Substitutions in a minibinder against an epoxide hydrolase

The starting design is a 66-residue, three-helix minibinder modelled against an epoxide hydrolase from Actinomycetes.

Starting design: MDLLSNFTSEREMGIIVDFFFDIYDTPEDRKELERNAEAFLRNVKDPNSPAAQIARRLLERLRERR

Target: MLDEATRKELALEHCRRMTSGDVDHMLGLYTKDVRFEDPVGSVPMIGHDELRPHFQRAAEAKTVDVAGIPVAAQDGIHVAIPVAVYMNYLPLGPTLTKHGYLDKPTNPFQKRIKFDLTSIFRTGSHGLIEAVWVYWGKSDLSLLDPGEE

Predicted starting complex, target first:
């Protein structure tokens, strides 16, 4: 069990490492058998080998996680955090547009994507994250002009 | 929904470029895409970025049918 302050700090550190683009540093937050479901309802990624390409794509898109205020569960295990996630439309945006989550941008080389999402983390052994649930749907995505925040 | 969450299999640049051609599927859209790709490449700071690689592949594909 981890106290509330430690779990909240872990959620904030997750946002900082995602923003840094350092994939190895990001993977260091997770247990070896971490379960990462993003978005909730999809097939989860299991373990570091499946997560590495996911985080590499996020880094390539210059992802920025703007952390909201984390909220701790009373169970000593879980923490939730609202996050505004920004990334370049490329390389991930075409997949989202193809599947109906985003409109076609006029200039895909200048657009950014915003996700208004919530992440829930389950903490495990040695203060590492053992599961992640990321909540977002079509209504939570938007296309932004360069410099919008 | 499984396709949207499985970004770990989407590193292949060819798949991303194919999606572009599904998305930009009219002559007008493709001409505008060509102009935007060319303009982007003229000013790009990192020629090895994913955006630069995508732009070059799009231009190659757009020019094959000429």
């Amino acid at each position: 069990m981890l106290d509330e302050a430690t779990r909240k700090e872990l959620a904030l550190e997750h946002c900082r490492r995602m923003t840094s683009g350092d994939v190895d540093h990001m993977l260091g937050l997770y247990t070896k058998d971490v379960r990462f479901e993003d978005p909730v309802g999809s097939v989860p990624m299991i373990g570091h080998d499946e997560l590495r390409p996911h985080f590499q794509r996020a880094a390539e898109a210059k992802t920025v996680d703007v952390a909201g205020i984390p909220v701790a569960a009373q169970d000593g295990i879980h923490v939730a955090i609202p996050v505004a996630v920004y990334m370049n439309y490329l390389p991930l945006g075409p997949t989202l547009t193809k599947h109906g989550y985003l409109d076609k941008p006029t200039n895909p080389f200048q657009k950014r994507i915003k996700f208004d999402l919530t992440s829930i983390f389950r903490t495990g052994s040695h203060g590492l994250i053992e599961a992640v649930w990321v909540y977002w749907g079509k209504s939570d995505l938007s296309l932004l002009d360069p410099g919008e925040e | 929904m499984d396709l949207l969450s499985n970004f770990t299999s989407e590193r292949e640049m060819g798949i991303i470029v194919d999606f572009f051609f599904d998305i930009y599927d009219t002559p007008e859209d493709r001409k505008e895409l060509e102009r935007n790709a060319e303009a982007f490449l003229r000013n790009v700071k990192d020629p090895n970025s994913p955006a630069a690689q995508i732009a070059r592949r799009l231009l190659e594909r757009l020019r094959e049918r000429r």

The binder's first helix lies along target P94, T95 and K98, its second meets the target loop from K104 to F109, and its third rests against target L90, P91 and F109. Every structure here is predicted, and every outcome is calculated from those structures rather than measured. Each variant is compared with the parent, the best design so far.

1. What does F20M do? Binder F20, in helix 1, packs against target L90, P94 and P108.

Prediction: The modelled interface improves, and F20M is carried forward. M20 keeps the same partners while the pose shifts, bringing binder L4 against target H54 and R57. Flexible methionine may fit this nonpolar patch more easily than a rigid ring.

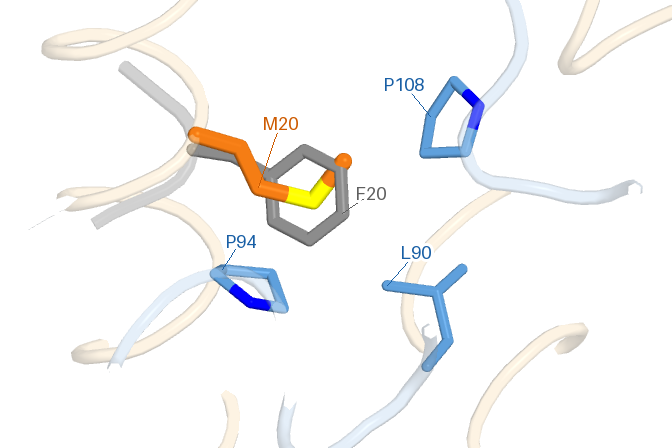
F20M beside target L90, P94 and P108, with the old side chain gray, the new one orange and target residues blue. Only one of the repeated predictions is pictured each time, with dashes for its possible hydrogen bonds; the text follows the consensus of the predictions, so the two can differ.

2. How does N36Q fare? Binder N36, in helix 2, hydrogen-bonds to the backbone of target T106 and touches N107.

Prediction: Modelled binding is essentially unchanged, so the parent stays. The longer amide keeps both contacts and reaches target F109, while binder L4 and S5 lose their backbone hydrogen bonds to target R57.

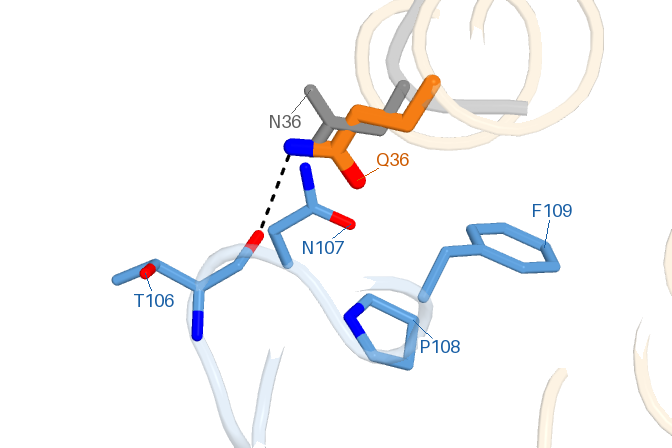
N36Q with target T106, N107, P108 and F109.

3. What follows from Y24G+D29G? Binder Y24, in a loop, packs on target K104, P105 and P108 and hydrogen-bonds to the P105 backbone. Binder D29, in helix 2, forms a salt bridge with target K104.

Prediction: The pair is predicted to diminish binding sharply and is discarded. Neither glycine holds the target, and binder D22 loses its salt bridge to target K98. Lost packing and a floppier backbone could both contribute.

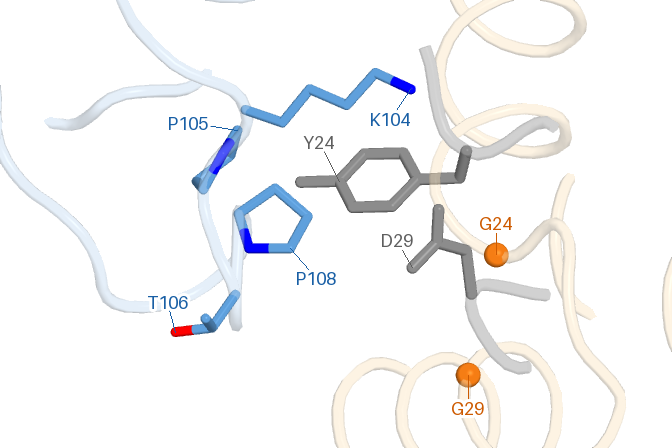
Y24G+D29G with target K104, P105, T106 and P108.

4. What about S5Q+N6Q, early in helix 1? Binder S5 makes a backbone hydrogen bond with target R57, which binder N6 also touches.

Prediction: The variant comes out level with the parent, which is kept. Q5 has no lasting contact and Q6 only grazes target T95, suggesting that the old contacts add little.

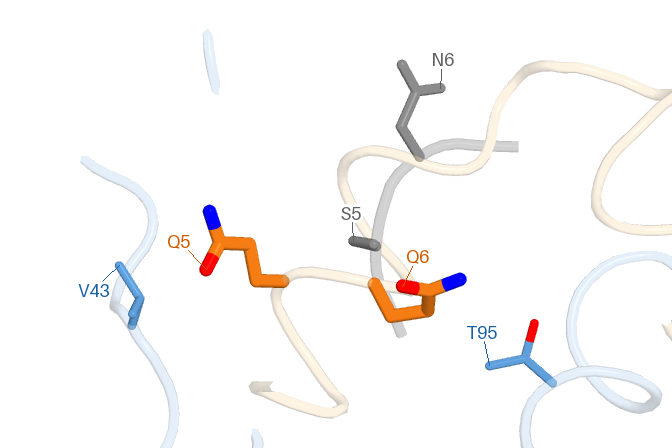
S5Q+N6Q with target V43 and T95, the old binder superposed on the new pose.

5. Does F7L+E32Q matter? Binder F7, in helix 1, lies against target R57, P91 and L92; binder E32, in helix 2, just brushes target T106.

Prediction: There is no clear gain or loss, and neither substitution is retained. The smaller L7 still meets target R57 and L92, while Q32 makes no steady contact. Both positions appear tolerant.

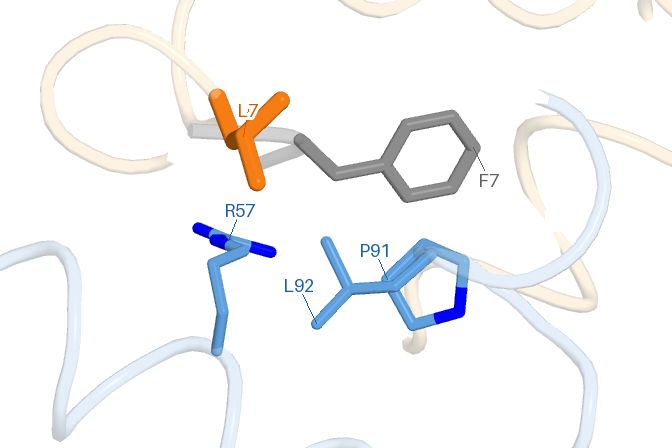
F7L with target R57, P91 and L92.

6. What happens with Y24F? Binder Y24 both packs on the target loop and hydrogen-bonds to the backbone of target P105.

Prediction: By the model, the variant is about as likely to bind, and the parent stands. F24 loses the hydrogen bond but still covers target K104, P105 and P108, so the ring seems to matter more than the hydroxyl.

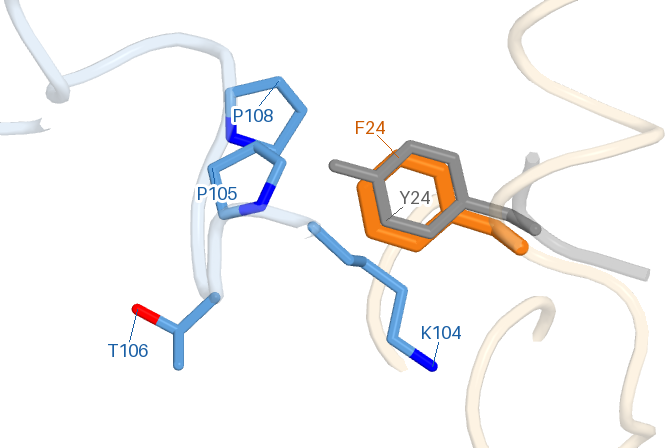
Y24F with target K104, P105, T106 and P108.

7. How does M20A+L33I compare? Binder M20 spans target L90, P94 and P108, and binder L33, in helix 2, also meets P108.

Prediction: The modelled interface deteriorates, and the pair is dropped. A20 reaches only target P94, whereas I33 keeps P108 and adds F109. Alanine probably leaves the patch underfilled, though the two effects are not separated.

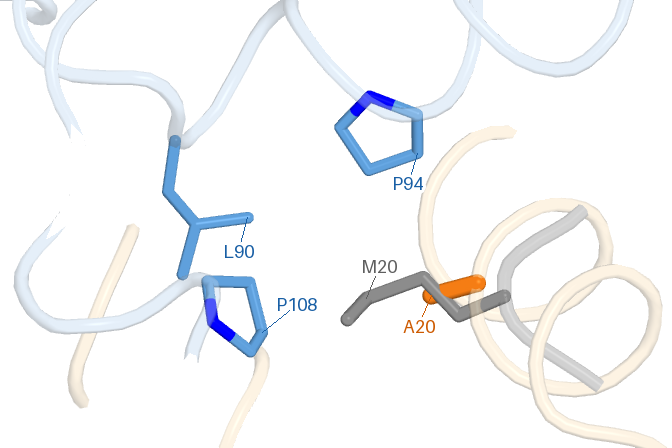
M20A with target L90, P94 and P108.

8. What comes of L4F+D22G in helix 1? Binder L4 touches target D38 and H54 and makes a backbone hydrogen bond with R57. Binder D22 pairs with target K98.

Prediction: A large predicted loss leaves the parent in place. The binder adopts a different pose, with F4 making no stable contact and G22 skimming target P39 and S42. Removing a salt bridge and putting glycine in a helix may be responsible, but L4F could contribute.

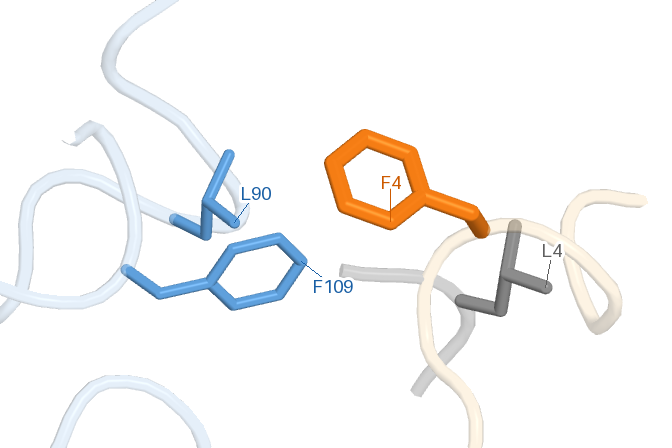
L4F with target L90 and F109, the old binder superposed on the new pose.

9. What is the effect of A37L+L58M? Binder A37, in helix 2, sits against target F109, which binder L58, in helix 3, touches lightly.

Prediction: The variant is far less likely to bind, by the model, and is set aside. Both new residues meet target F109 much as before, but binder M20 loses target L90 and binder N36 loses its hydrogen bond. Leucine may crowd a space suited to alanine, although L58M is not tested alone.

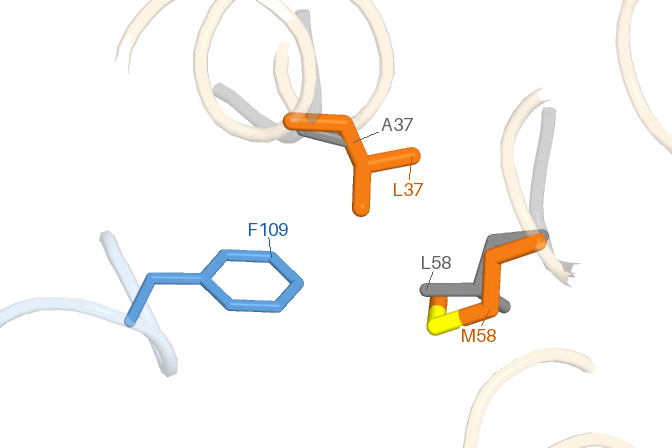
A37L+L58M with target F109.

10. Where does L3A+A51R lead? Binder L3, in helix 1, contacts target L96, H99 and Y101; binder A51, in helix 3, rests on target L90.

Prediction: Modelled binding holds steady, and the parent remains. In a shifted pose, A3 lets go, while R51 packs on target N88 and L90 and hydrogen-bonds to the F109 backbone. Gains and losses may cancel, or neither may count for much.

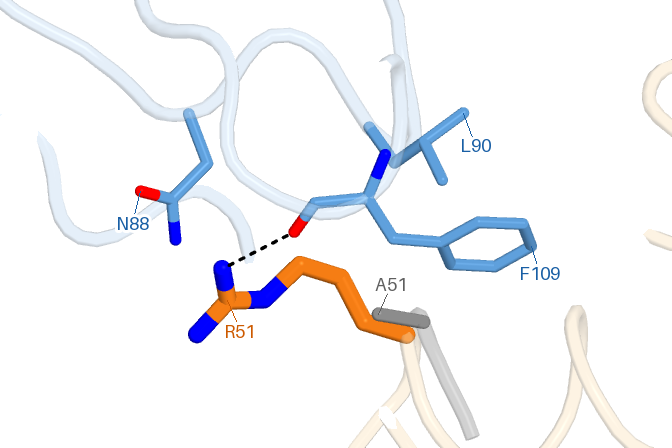
A51R with target N88, L90 and F109.

11. How does N6Q+A37E turn out? Binder N6 lies against target R57, and binder A37 against target F109.

Prediction: The pair is predicted to diminish binding and is not kept. Q6 loses contact, while E37 stays on target F109. Since N6Q is tolerated in variant 4, suspicion falls on E37, which puts bulk and charge against a nonpolar ring.

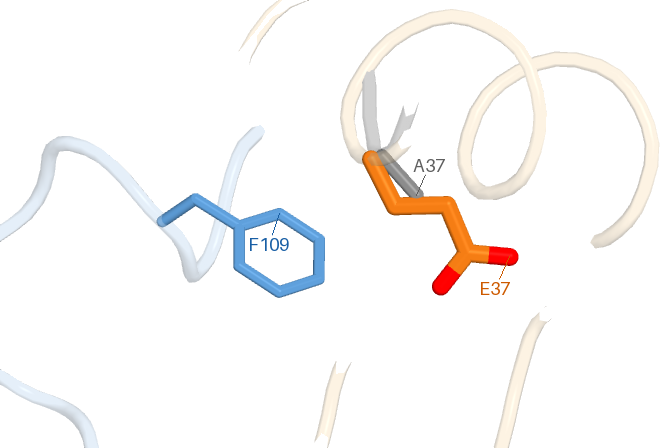
A37E with target F109.

12. What does N6S change? Binder N6 packs on target R57.

Prediction: The modelled interface is no better or worse, so N6 stays. S6 makes no lasting contact, and target R57 trades its hydrogen bonds with binder L4 and S5 for a salt bridge with binder E12. These arrangements seem interchangeable.

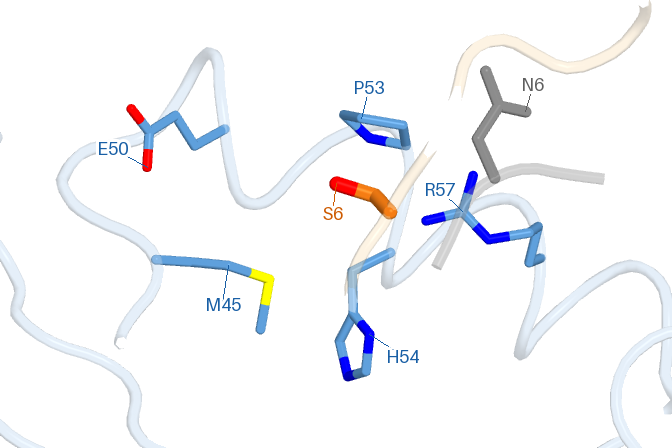
N6S with target M45, E50, P53, H54 and R57.

13. Does the charge reversal E32K register? Binder E32 only grazes target T106.

Prediction: Expected binding hardly moves, and the parent is retained. Like Q32 earlier, K32 has no steady partner, so charge probably matters little at this edge.

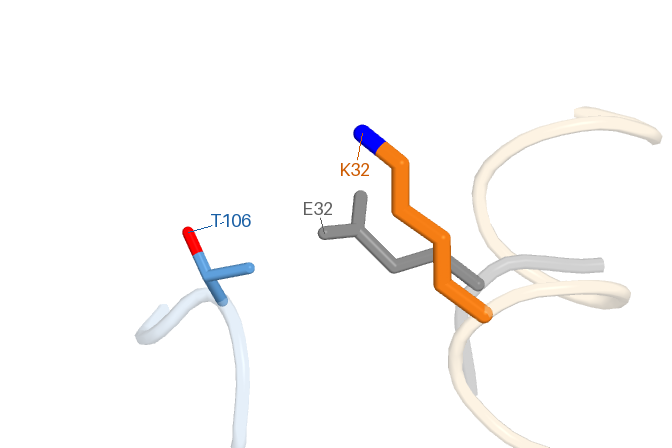
E32K with target T106.

14. What results from D29S? Binder D29 forms the salt bridge to target K104.

Prediction: The variant matches the parent without replacing it. S29 makes no stable contact, so the bridge appears dispensable. This points to Y24G as the likelier culprit in variant 3, although glycine at 29 could also unsettle the helix.

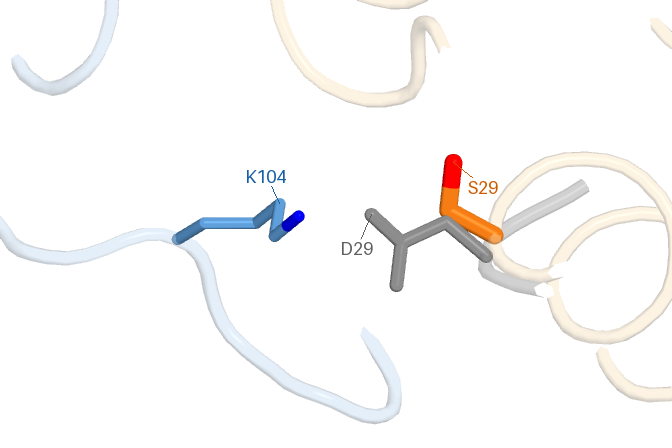
D29S with target K104.

15. How is Y24W received? Binder Y24 covers target K104, P105 and P108 and hydrogen-bonds to the P105 backbone.

Prediction: Modelled binding stays about the same, and tyrosine is kept. W24 preserves the packing without the hydrogen bond. As with F24, a broad ring against prolines and the lysine chain seems sufficient.

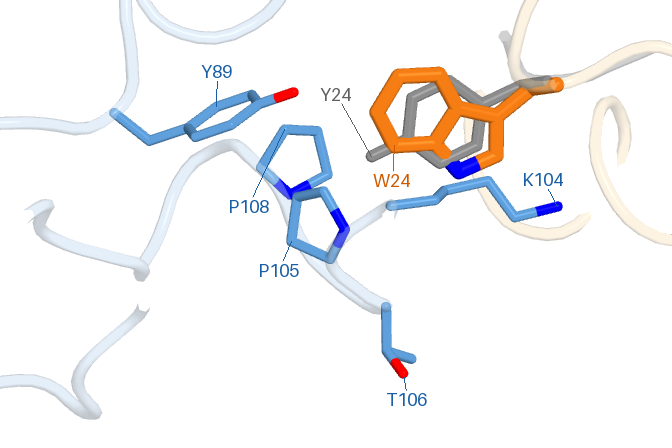
Y24W with target Y89, K104, P105, T106 and P108.

16. What does F7Q+N36D bring? Binder F7 packs on target R57, P91 and L92; binder N36 touches target N107 and hydrogen-bonds to the T106 backbone.

Prediction: The pair is predicted to boost binding and becomes the parent. Q7 leaves the interface, and D36 packs on target N107 and F109 without the hydrogen bond. The pose shifts: binder E12 pairs with target R57, binder I16 reaches target P91, and binder L33 meets target F109. Better seating may explain the gain, but similar contacts appear in neutral variants, and neither substitution can be credited alone.

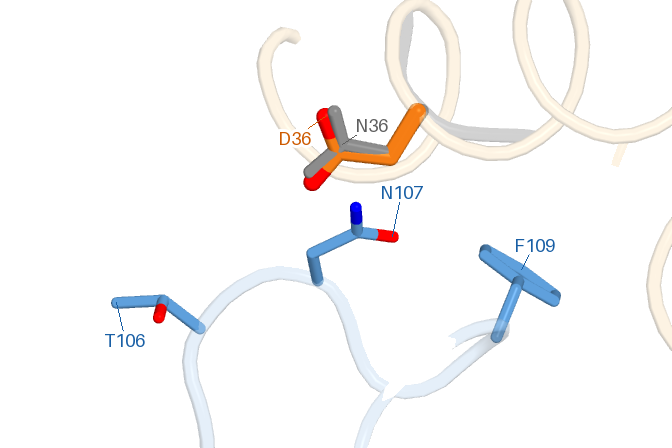
N36D with target T106, N107 and F109.

The best design carries F7Q+F20M+N36D. It has a confidently modelled interface and a large predicted gain over the start.

Final design: MDLLSNQTSEREMGIIVDFMFDIYDTPEDRKELERDAEAFLRNVKDPNSPAAQIARRLLERLRERR

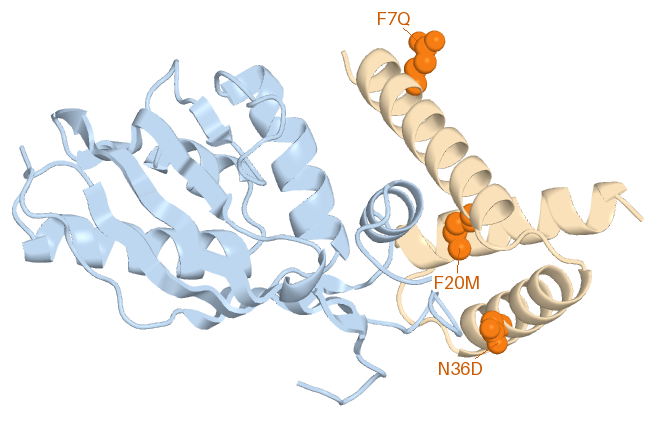
The final complex, with the target pale blue, the binder pale orange and side chains that differ from the start as orange spheres.

The predictions favor nonpolar packing over target L90, P91, P94, P108 and F109. Binder I16, F19, I23 and I54 supply part of it, though they are never varied. Binder position 20 does best with methionine among the residues tried, and position 24 suits any of tyrosine, phenylalanine or tryptophan. Around target F109, the models favor a small A37 among binder L33, F40, A55 and L58. Q7 and D36 are favored as a pair.

The salt bridge from binder D22 to target K98 seems worth keeping, while the one from binder D29 to target K104 looks optional, and binder positions 5, 6 and 32 appear permissive. On the evidence of paired substitutions, the predictions argue against glycine at binder 22 or 24, alanine at 20, and bulky or charged residues at 37.